Scientist: How can a binder cover a hydrophobic patch while satisfying the acids and amides around it? That is the problem on this bacterial EthD domain-containing protein.

Target: MIKVIAYYKNVEGKKFDIDYYLKKHLPFVQQICGESLKKISVDRGLFGNEPNSMPVYINVTHLYFENMDSFQSAMVPHFNKIFEDSPNFTDIEPVMQISEIIK

Starting minibinder: NEEGESQFTEEELKAIMEAAVESFAESLEEEDREKFKALMKELMEEDEEDEELIKKVKKIGRKNGMLPDLVVFALRVYKYQKKKIRKKNQ

In silico complex, binder last:
């Protein structure tokens, strides 16, 4: 099983509308990917490990797929459509990573 | 092991990526569409990541309000899978 991870850095002056994200954007992503998108996990940043620090990431989203083929066929063709919605909830450009779940 | 192996043929993989390229191109200004497609075709045919071609694609993306790193991400997924298919077929 793999995860596609979107990291939204905590950047002073930038916004992340969590309400729109949860109620509109992610349901839209789920609709596009259908059954191939097995699970969505959304993390709100609380704080970093330095004294009095703000979180490193304001939001981290994990998209779970059975394998790379499933991700490629279900989501990659629709990347542009999915990320055209970004200005409706954020002006932060995400950092993306693909990870294999090994435990 | 099975989890790491692709079930796609190289032609199927290429078709999936071409669909993504067409989708990206549809959001571009008319003058940039053919340039973008030609750059992506060249990038898809090469085994190496050509940094100069990637810079050109990212520049087109920024001009058109597209997330330039997203296009590169899609390309890297394609190249990763293409290498796995070719290695499996040896």
């Amino acid at each position: 099983m793999i995860k596609v991870i979107a990291y939204y850095k905590n950047v002073e002056g930038k916004k992340f509308d969590i309400d729109y994200y949860l109620k509109k954007h992610l349901p839209f992503v789920q609709q596009i990917c259908g059954e191939s998108l097995k699970k969505i996990s959304v993390d709100r940043g609380l704080f970093g490990n330095e004294p009095n620090s703000m979180p490193v990431y304001i939001n981290v989203t994990h998209l779970y797929f059975e394998n790379m083929d499933s991700f490629q066929s279900a989501m990659v063709p629709h990347f542009n459509k999915i990320f055209e919605d970004s200005p409706n909830f954020t002006d932060i450009e995400p950092v993306m990573q693909i990870s294999e779940i090994i435990k | 092991n099975e989890e790491g192996e692709s079930q796609f043929t190289e032609e199927e993989l290429k078709a999936i990526m071409e669909a993504a390229v067409e989708s990206f191109a549809e959001s571009l200004e008319e003058e940039d569409r053919e340039k973008f497609k030609a750059l992506m075709k060249e990038l898809m045919e090469e085994d190496e990541e050509d940094e100069e071609l990637i810079k050109k694609v990212k520049k087109i993306g920024r001009k058109n309000g597209m997330l330039p790193d997203l296009v590169v991400f899609a390309l890297r997924v394609y190249k990763y899978q293409k290498k796995k298919i070719r290695k499996k077929n040896q």

Colleague: Every structure and binding effect we discuss is computed rather than measured.

Scientist: In the binder, take glutamate 3 to alanine, phenylalanine 8 to lysine, serine 23 to glycine and methionine 66 to glycine. Is that a poorer binder?

Colleague: Yes, it is predicted to be poorer. Loop residue Lys8 gains a salt bridge to target Asp69, but binder Gln7 and Gln81 lose their hydrogen bonds to that acid, perhaps outweighing the gain.

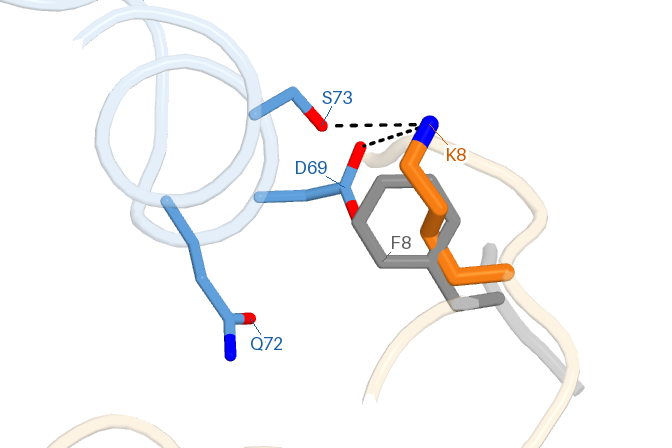
Phenylalanine 8 to lysine, with the old side chain gray, the new orange, and target Asp69, Gln72 and Ser73 blue. Here and below, any dashes link polar atoms that lie close in one sampled model; only those that persist from model to model count as bonds in the text.

Scientist: Do phenylalanine 8 to aspartate, alanine 20 to valine, leucine 67 to histidine and proline 68 to lysine strengthen or weaken binding?

Colleague: Together they are predicted to weaken it. Binder Asp8 loses contact with target Asp69, plausibly through repulsion, while His67 keeps target Phe83 but loses Glu93.

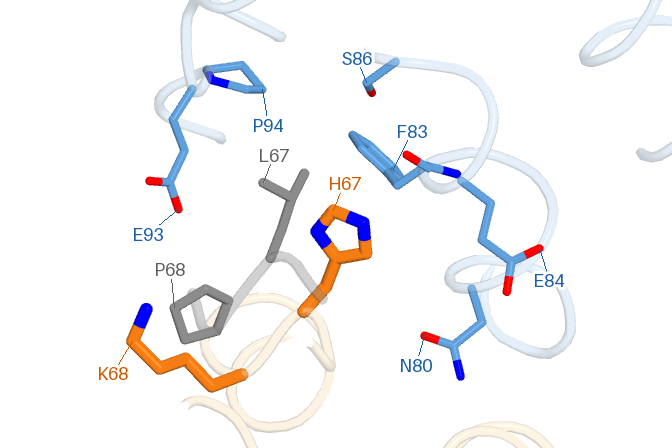
Leucine 67 to histidine and proline 68 to lysine, with target Phe83 and Glu93.

Scientist: Does serine 23 to tyrosine retain, exceed or fall short of the starting binding?

Colleague: It falls short in the prediction. Ser23, in the binder's first helix, makes a backbone hydrogen bond with target Asn80. The tyrosine design cannot be placed reliably, so contacts offer no explanation.

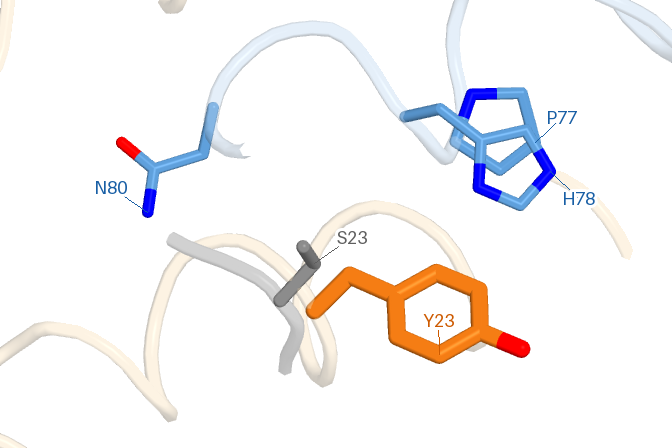
Serine 23 to tyrosine, with target Pro77, His78 and Asn80.

Scientist: Is serine 27 to tyrosine worth it?

Colleague: Probably not; predicted binding falls. The ring rests against target Asn80 and Glu84, which seems a poor exchange for serine's hydrogen bond to Asn80.

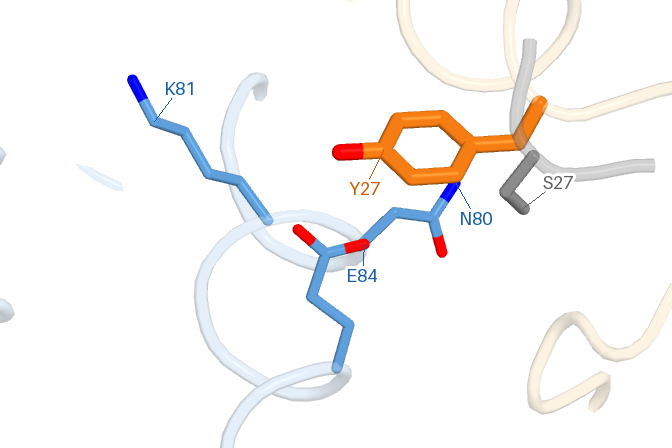
Serine 27 to tyrosine, with target Asn80 and Glu84.

Scientist: Where do alanine 20 to isoleucine, proline 68 to lysine, aspartate 69 to asparagine and phenylalanine 73 to tyrosine land?

Colleague: Below the start in predicted binding, with no dependable structure. Binder Phe73 normally meets target Val4, Phe79, Met96 and Ile98. Burying a hydroxyl there could be costly, but that edit isn't isolated.

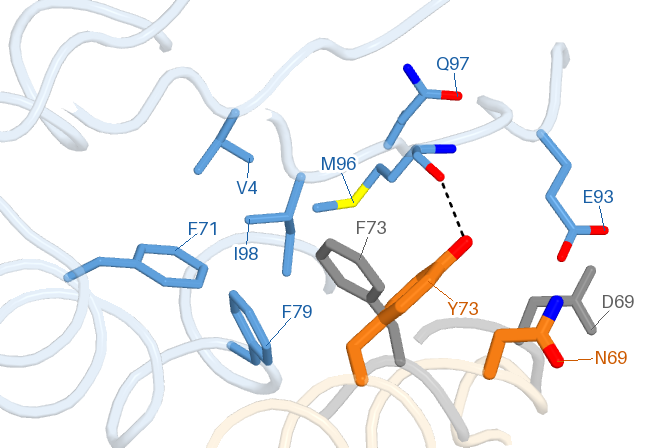
Phenylalanine 73 to tyrosine and aspartate 69 to asparagine, with target Val4, Phe79 and Glu93.

Scientist: With serine 23 to aspartate, is the complex more or less stable?

Colleague: More stable, as modelled, making this the best design so far. Binder Asp23 keeps the backbone bond, fits against target Pro77, His78 and Asn80, and adds hydrogen bonds to the backbone of Asn80 and Lys81. Its carboxylate probably caps the start of that helix, where backbone NH groups lack partners.

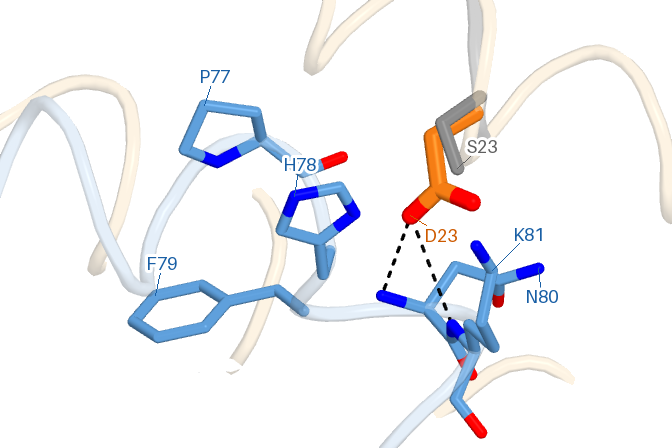
Serine 23 to aspartate, with target Pro77 through Lys81.

Scientist: From there, do aspartate 23 to serine, serine 27 to glycine, leucine 67 to methionine and glutamine 81 to arginine make a poorer binder?

Colleague: Yes, far poorer by prediction. The apparent cap goes, as does binder Ser27's hydrogen bond to target Asn80. Binder Arg81 forms a salt bridge with target Asp69 but loses Gln72.

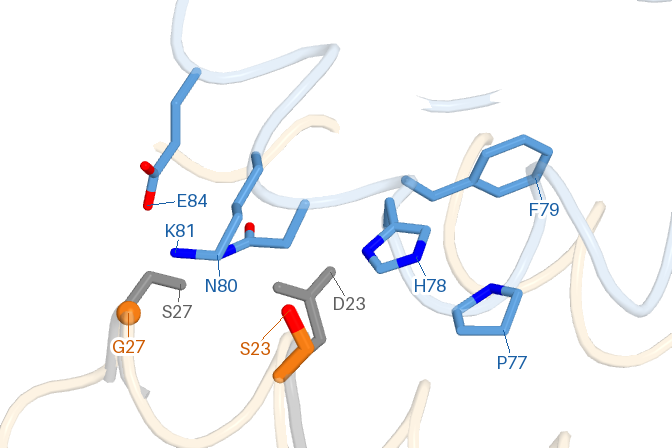
Aspartate 23 to serine and serine 27 to glycine, with target Asn80 and Lys81.

Scientist: Does alanine 74 to tyrosine strengthen or weaken binding?

Colleague: It greatly weakens predicted binding. In the binder's fourth helix, alanine touches target Phe79; tyrosine also reaches Val76. However, binder Ile16 loses target Ser73, and Asp23 loses target Pro77 and His78, suggesting that the bulk displaces the first helix.

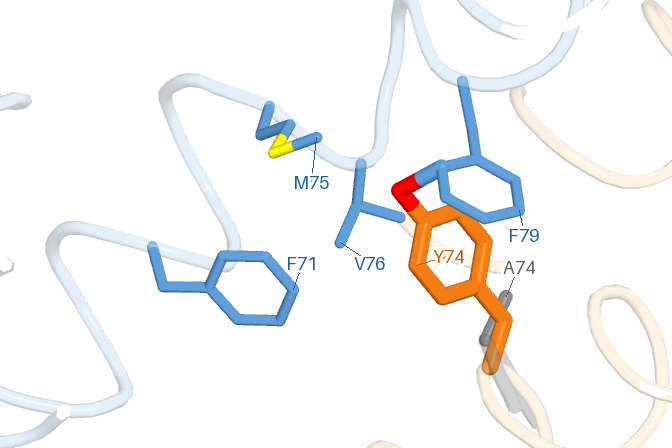
Alanine 74 to tyrosine, with target Val76 and Phe79.

Scientist: Does phenylalanine 8 to tryptophan match, exceed or fall short of the best design so far?

Colleague: Its computed binding falls short. The larger ring keeps target Asp69 and Ser73 and adds Gln72, but binder Gln81 loses its hold on Gln72. They may compete for it.

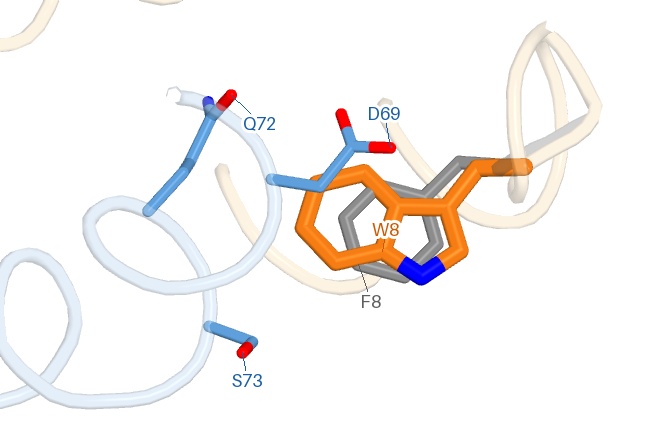
Phenylalanine 8 to tryptophan, with target Asp69, Gln72 and Ser73.

Scientist: Consider phenylalanine 8 to isoleucine, phenylalanine 24 to tyrosine, serine 27 to threonine and tyrosine 78 to isoleucine. Worth it?

Colleague: Probably not; expected binding drops sharply. These edits alter partners of target Asp69, Phe79 and Asn80, but the new arrangement is too uncertain to show a cause.

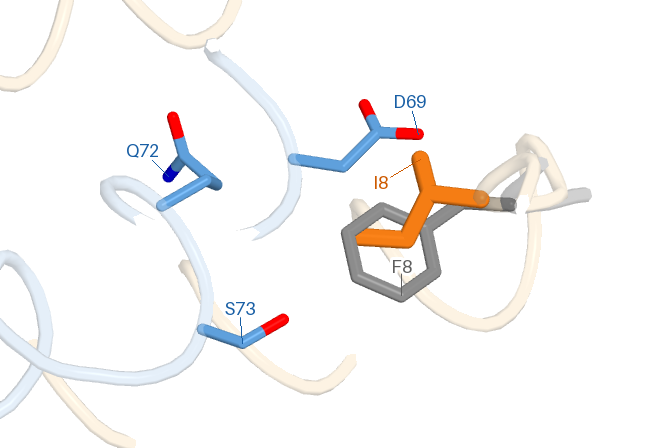
Phenylalanine 8 to isoleucine, with target Asp69 and Ser73.

Scientist: Where do serine 6 to histidine, phenylalanine 8 to asparagine, isoleucine 16 to leucine and alanine 74 to glutamine land?

Colleague: Far below the best design so far, in the prediction. The original residues meet target Asp69, Gln72, Ser73, Pro77 and Phe79. With no trustworthy geometry for their replacements, the reason stays open.

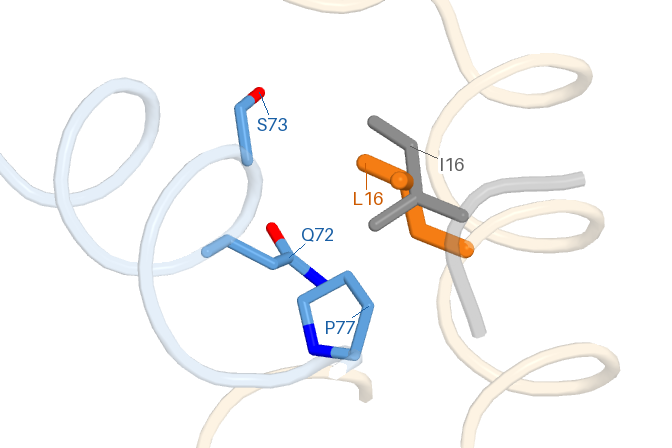
Isoleucine 16 to leucine, with target Gln72, Ser73 and Pro77.

Scientist: With glutamate 3 to alanine, leucine 67 to serine, aspartate 69 to asparagine and tyrosine 80 to phenylalanine, is the complex more or less stable?

Colleague: More stable by prediction, so these join Asp23 in the best design so far. Binder Glu3 only grazes target Glu100, whereas Ala3 settles against it with a backbone hydrogen bond. Binder Ser67 and Asn69 gain hydrogen bonds to target Glu93, and Phe80 keeps tyrosine's contact with target Met68. Removing acids near acids plausibly helps, though no single edit can take the credit.

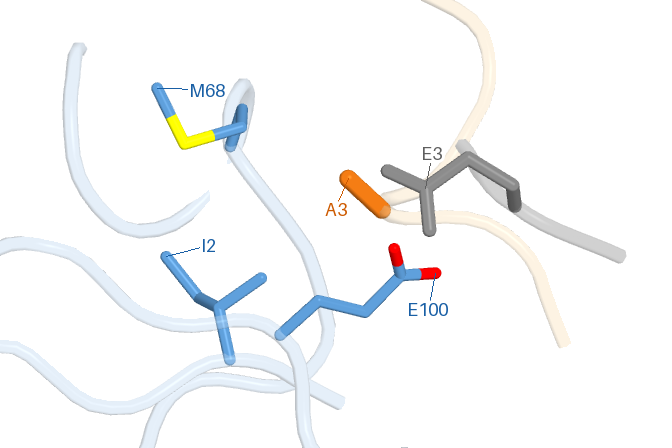
Glutamate 3 to alanine, with target Ile2, Met68 and Glu100.

Scientist: Does adding asparagine 1 to arginine give a poorer binder?

Colleague: Yes, as predicted here. Asparagine at the binder's tip brushes target Glu100, while arginine finds no lasting partner. So small a contact change doesn't explain the loss.

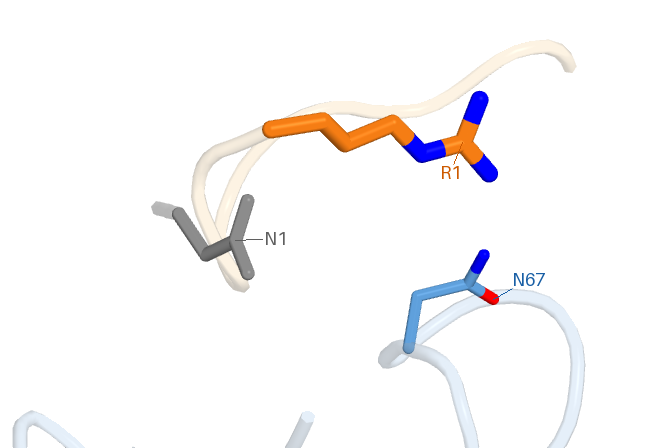
Asparagine 1 to arginine, with target Asn67.

Scientist: Does glutamate 2 to lysine strengthen or weaken binding?

Colleague: Neither; predicted binding stays about the same, and the edit isn't kept. Glutamate hardly reaches target Glu100, and lysine makes no stable contact, so charge probably matters little here.

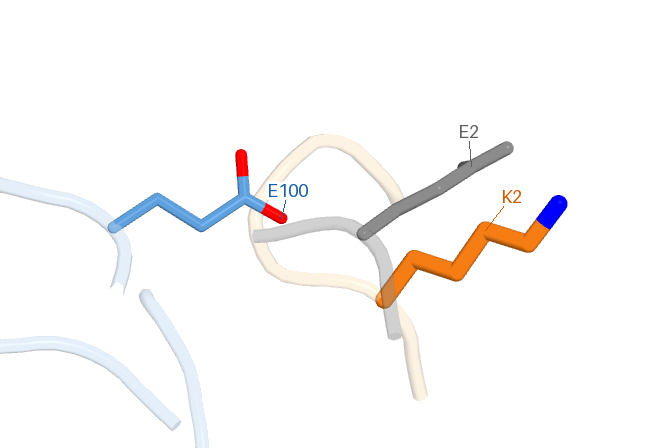
Glutamate 2 to lysine, with target Glu100.

Scientist: Do phenylalanine 8 to leucine, serine 67 to isoleucine, asparagine 69 to alanine and leucine 70 to glycine match, exceed or fall short of the best design so far?

Colleague: They fall far short in modelled binding. Both hydrogen bonds to target Glu93 vanish, and Gly70 gives up most of leucine's contact with target Phe79 and Phe83. Binder Leu8's new backbone bond to target Asp69 apparently cannot compensate.

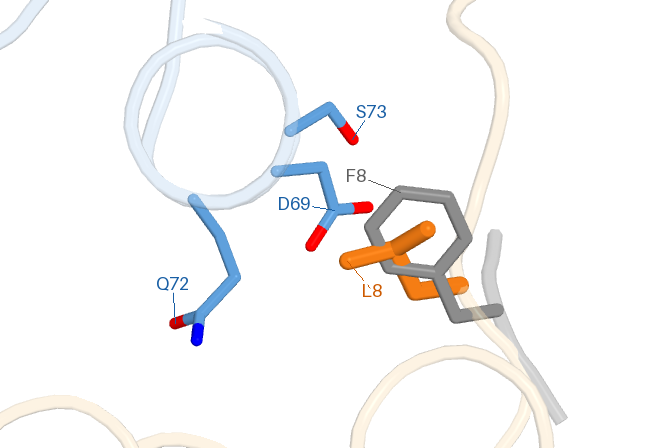
Phenylalanine 8 to leucine, with target Asp69 and Gln72.

Scientist: Are glycine 4 to histidine, alanine 20 to valine, aspartate 23 to tyrosine and asparagine 69 to histidine worth making?

Colleague: Probably not; a large loss of binding is predicted. No reliable complex emerges, though tyrosine lacks the carboxylate that appears to cap the target helix.

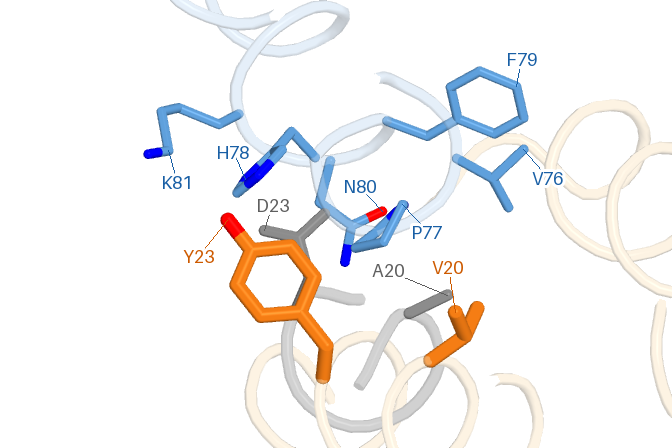
Aspartate 23 to tyrosine and alanine 20 to valine, with target Val76 through Lys81.

Scientist: Where does serine 27 to glycine land on its own?

Colleague: Below the best design so far in computed binding. The hydrogen bond to target Asn80 disappears, as it does with tyrosine, suggesting that it matters. Glycine may also loosen the binder's helix.

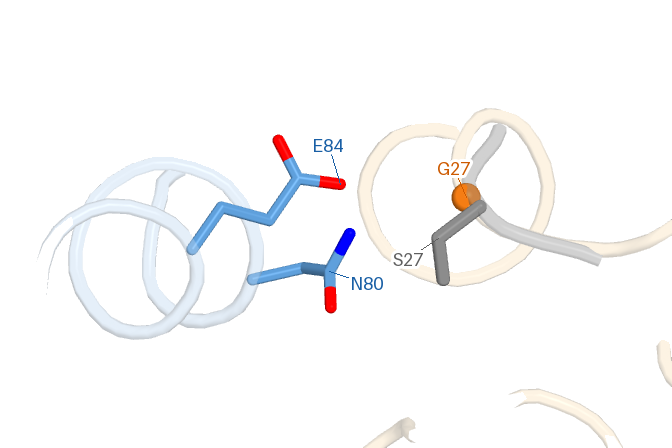
Serine 27 to glycine, with target Asn80 and Glu84.

Scientist: Which design is best overall?

Colleague: The one combining glutamate 3 to alanine, serine 23 to aspartate, leucine 67 to serine, aspartate 69 to asparagine and tyrosine 80 to phenylalanine. It is predicted to bind far better than the start, with a confidently modelled interface.

Its sequence: NEAGESQFTEEELKAIMEAAVEDFAESLEEEDREKFKALMKELMEEDEEDEELIKKVKKIGRKNGMSPNLVVFALRVYKFQKKKIRKKNQ

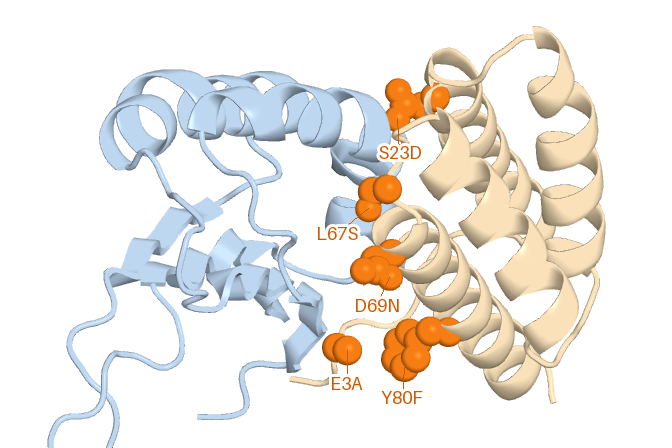
The final complex, with the target pale blue, the binder pale orange and changed side chains as orange spheres.

Scientist: So what does this target want from a binder?

Colleague: The predictions favor a hydrophobic center, with binder Phe24, Leu70, Phe73 and a small Ala74 around target Phe79, Val77 against target Phe71, and an aromatic residue at binder position 80 against target Met68.

Around it, they favor compact polar side chains. The clearest case is binder Asp23, bonding to the backbone of target Asn80 and Lys81, with Ser27 also holding Asn80. Neutral Ser67 and Asn69 facing target Glu93, and Ala3 beside target Glu100, are supported only as part of a group. Binder Ser6, Phe8 and Gln81 are worth keeping around target Asp69.

They argue against tyrosine at binder positions 23, 27 and 74, tryptophan at 8 and glycine at 27, and against gaining a salt bridge or extra packing at the cost of existing hydrogen bonds.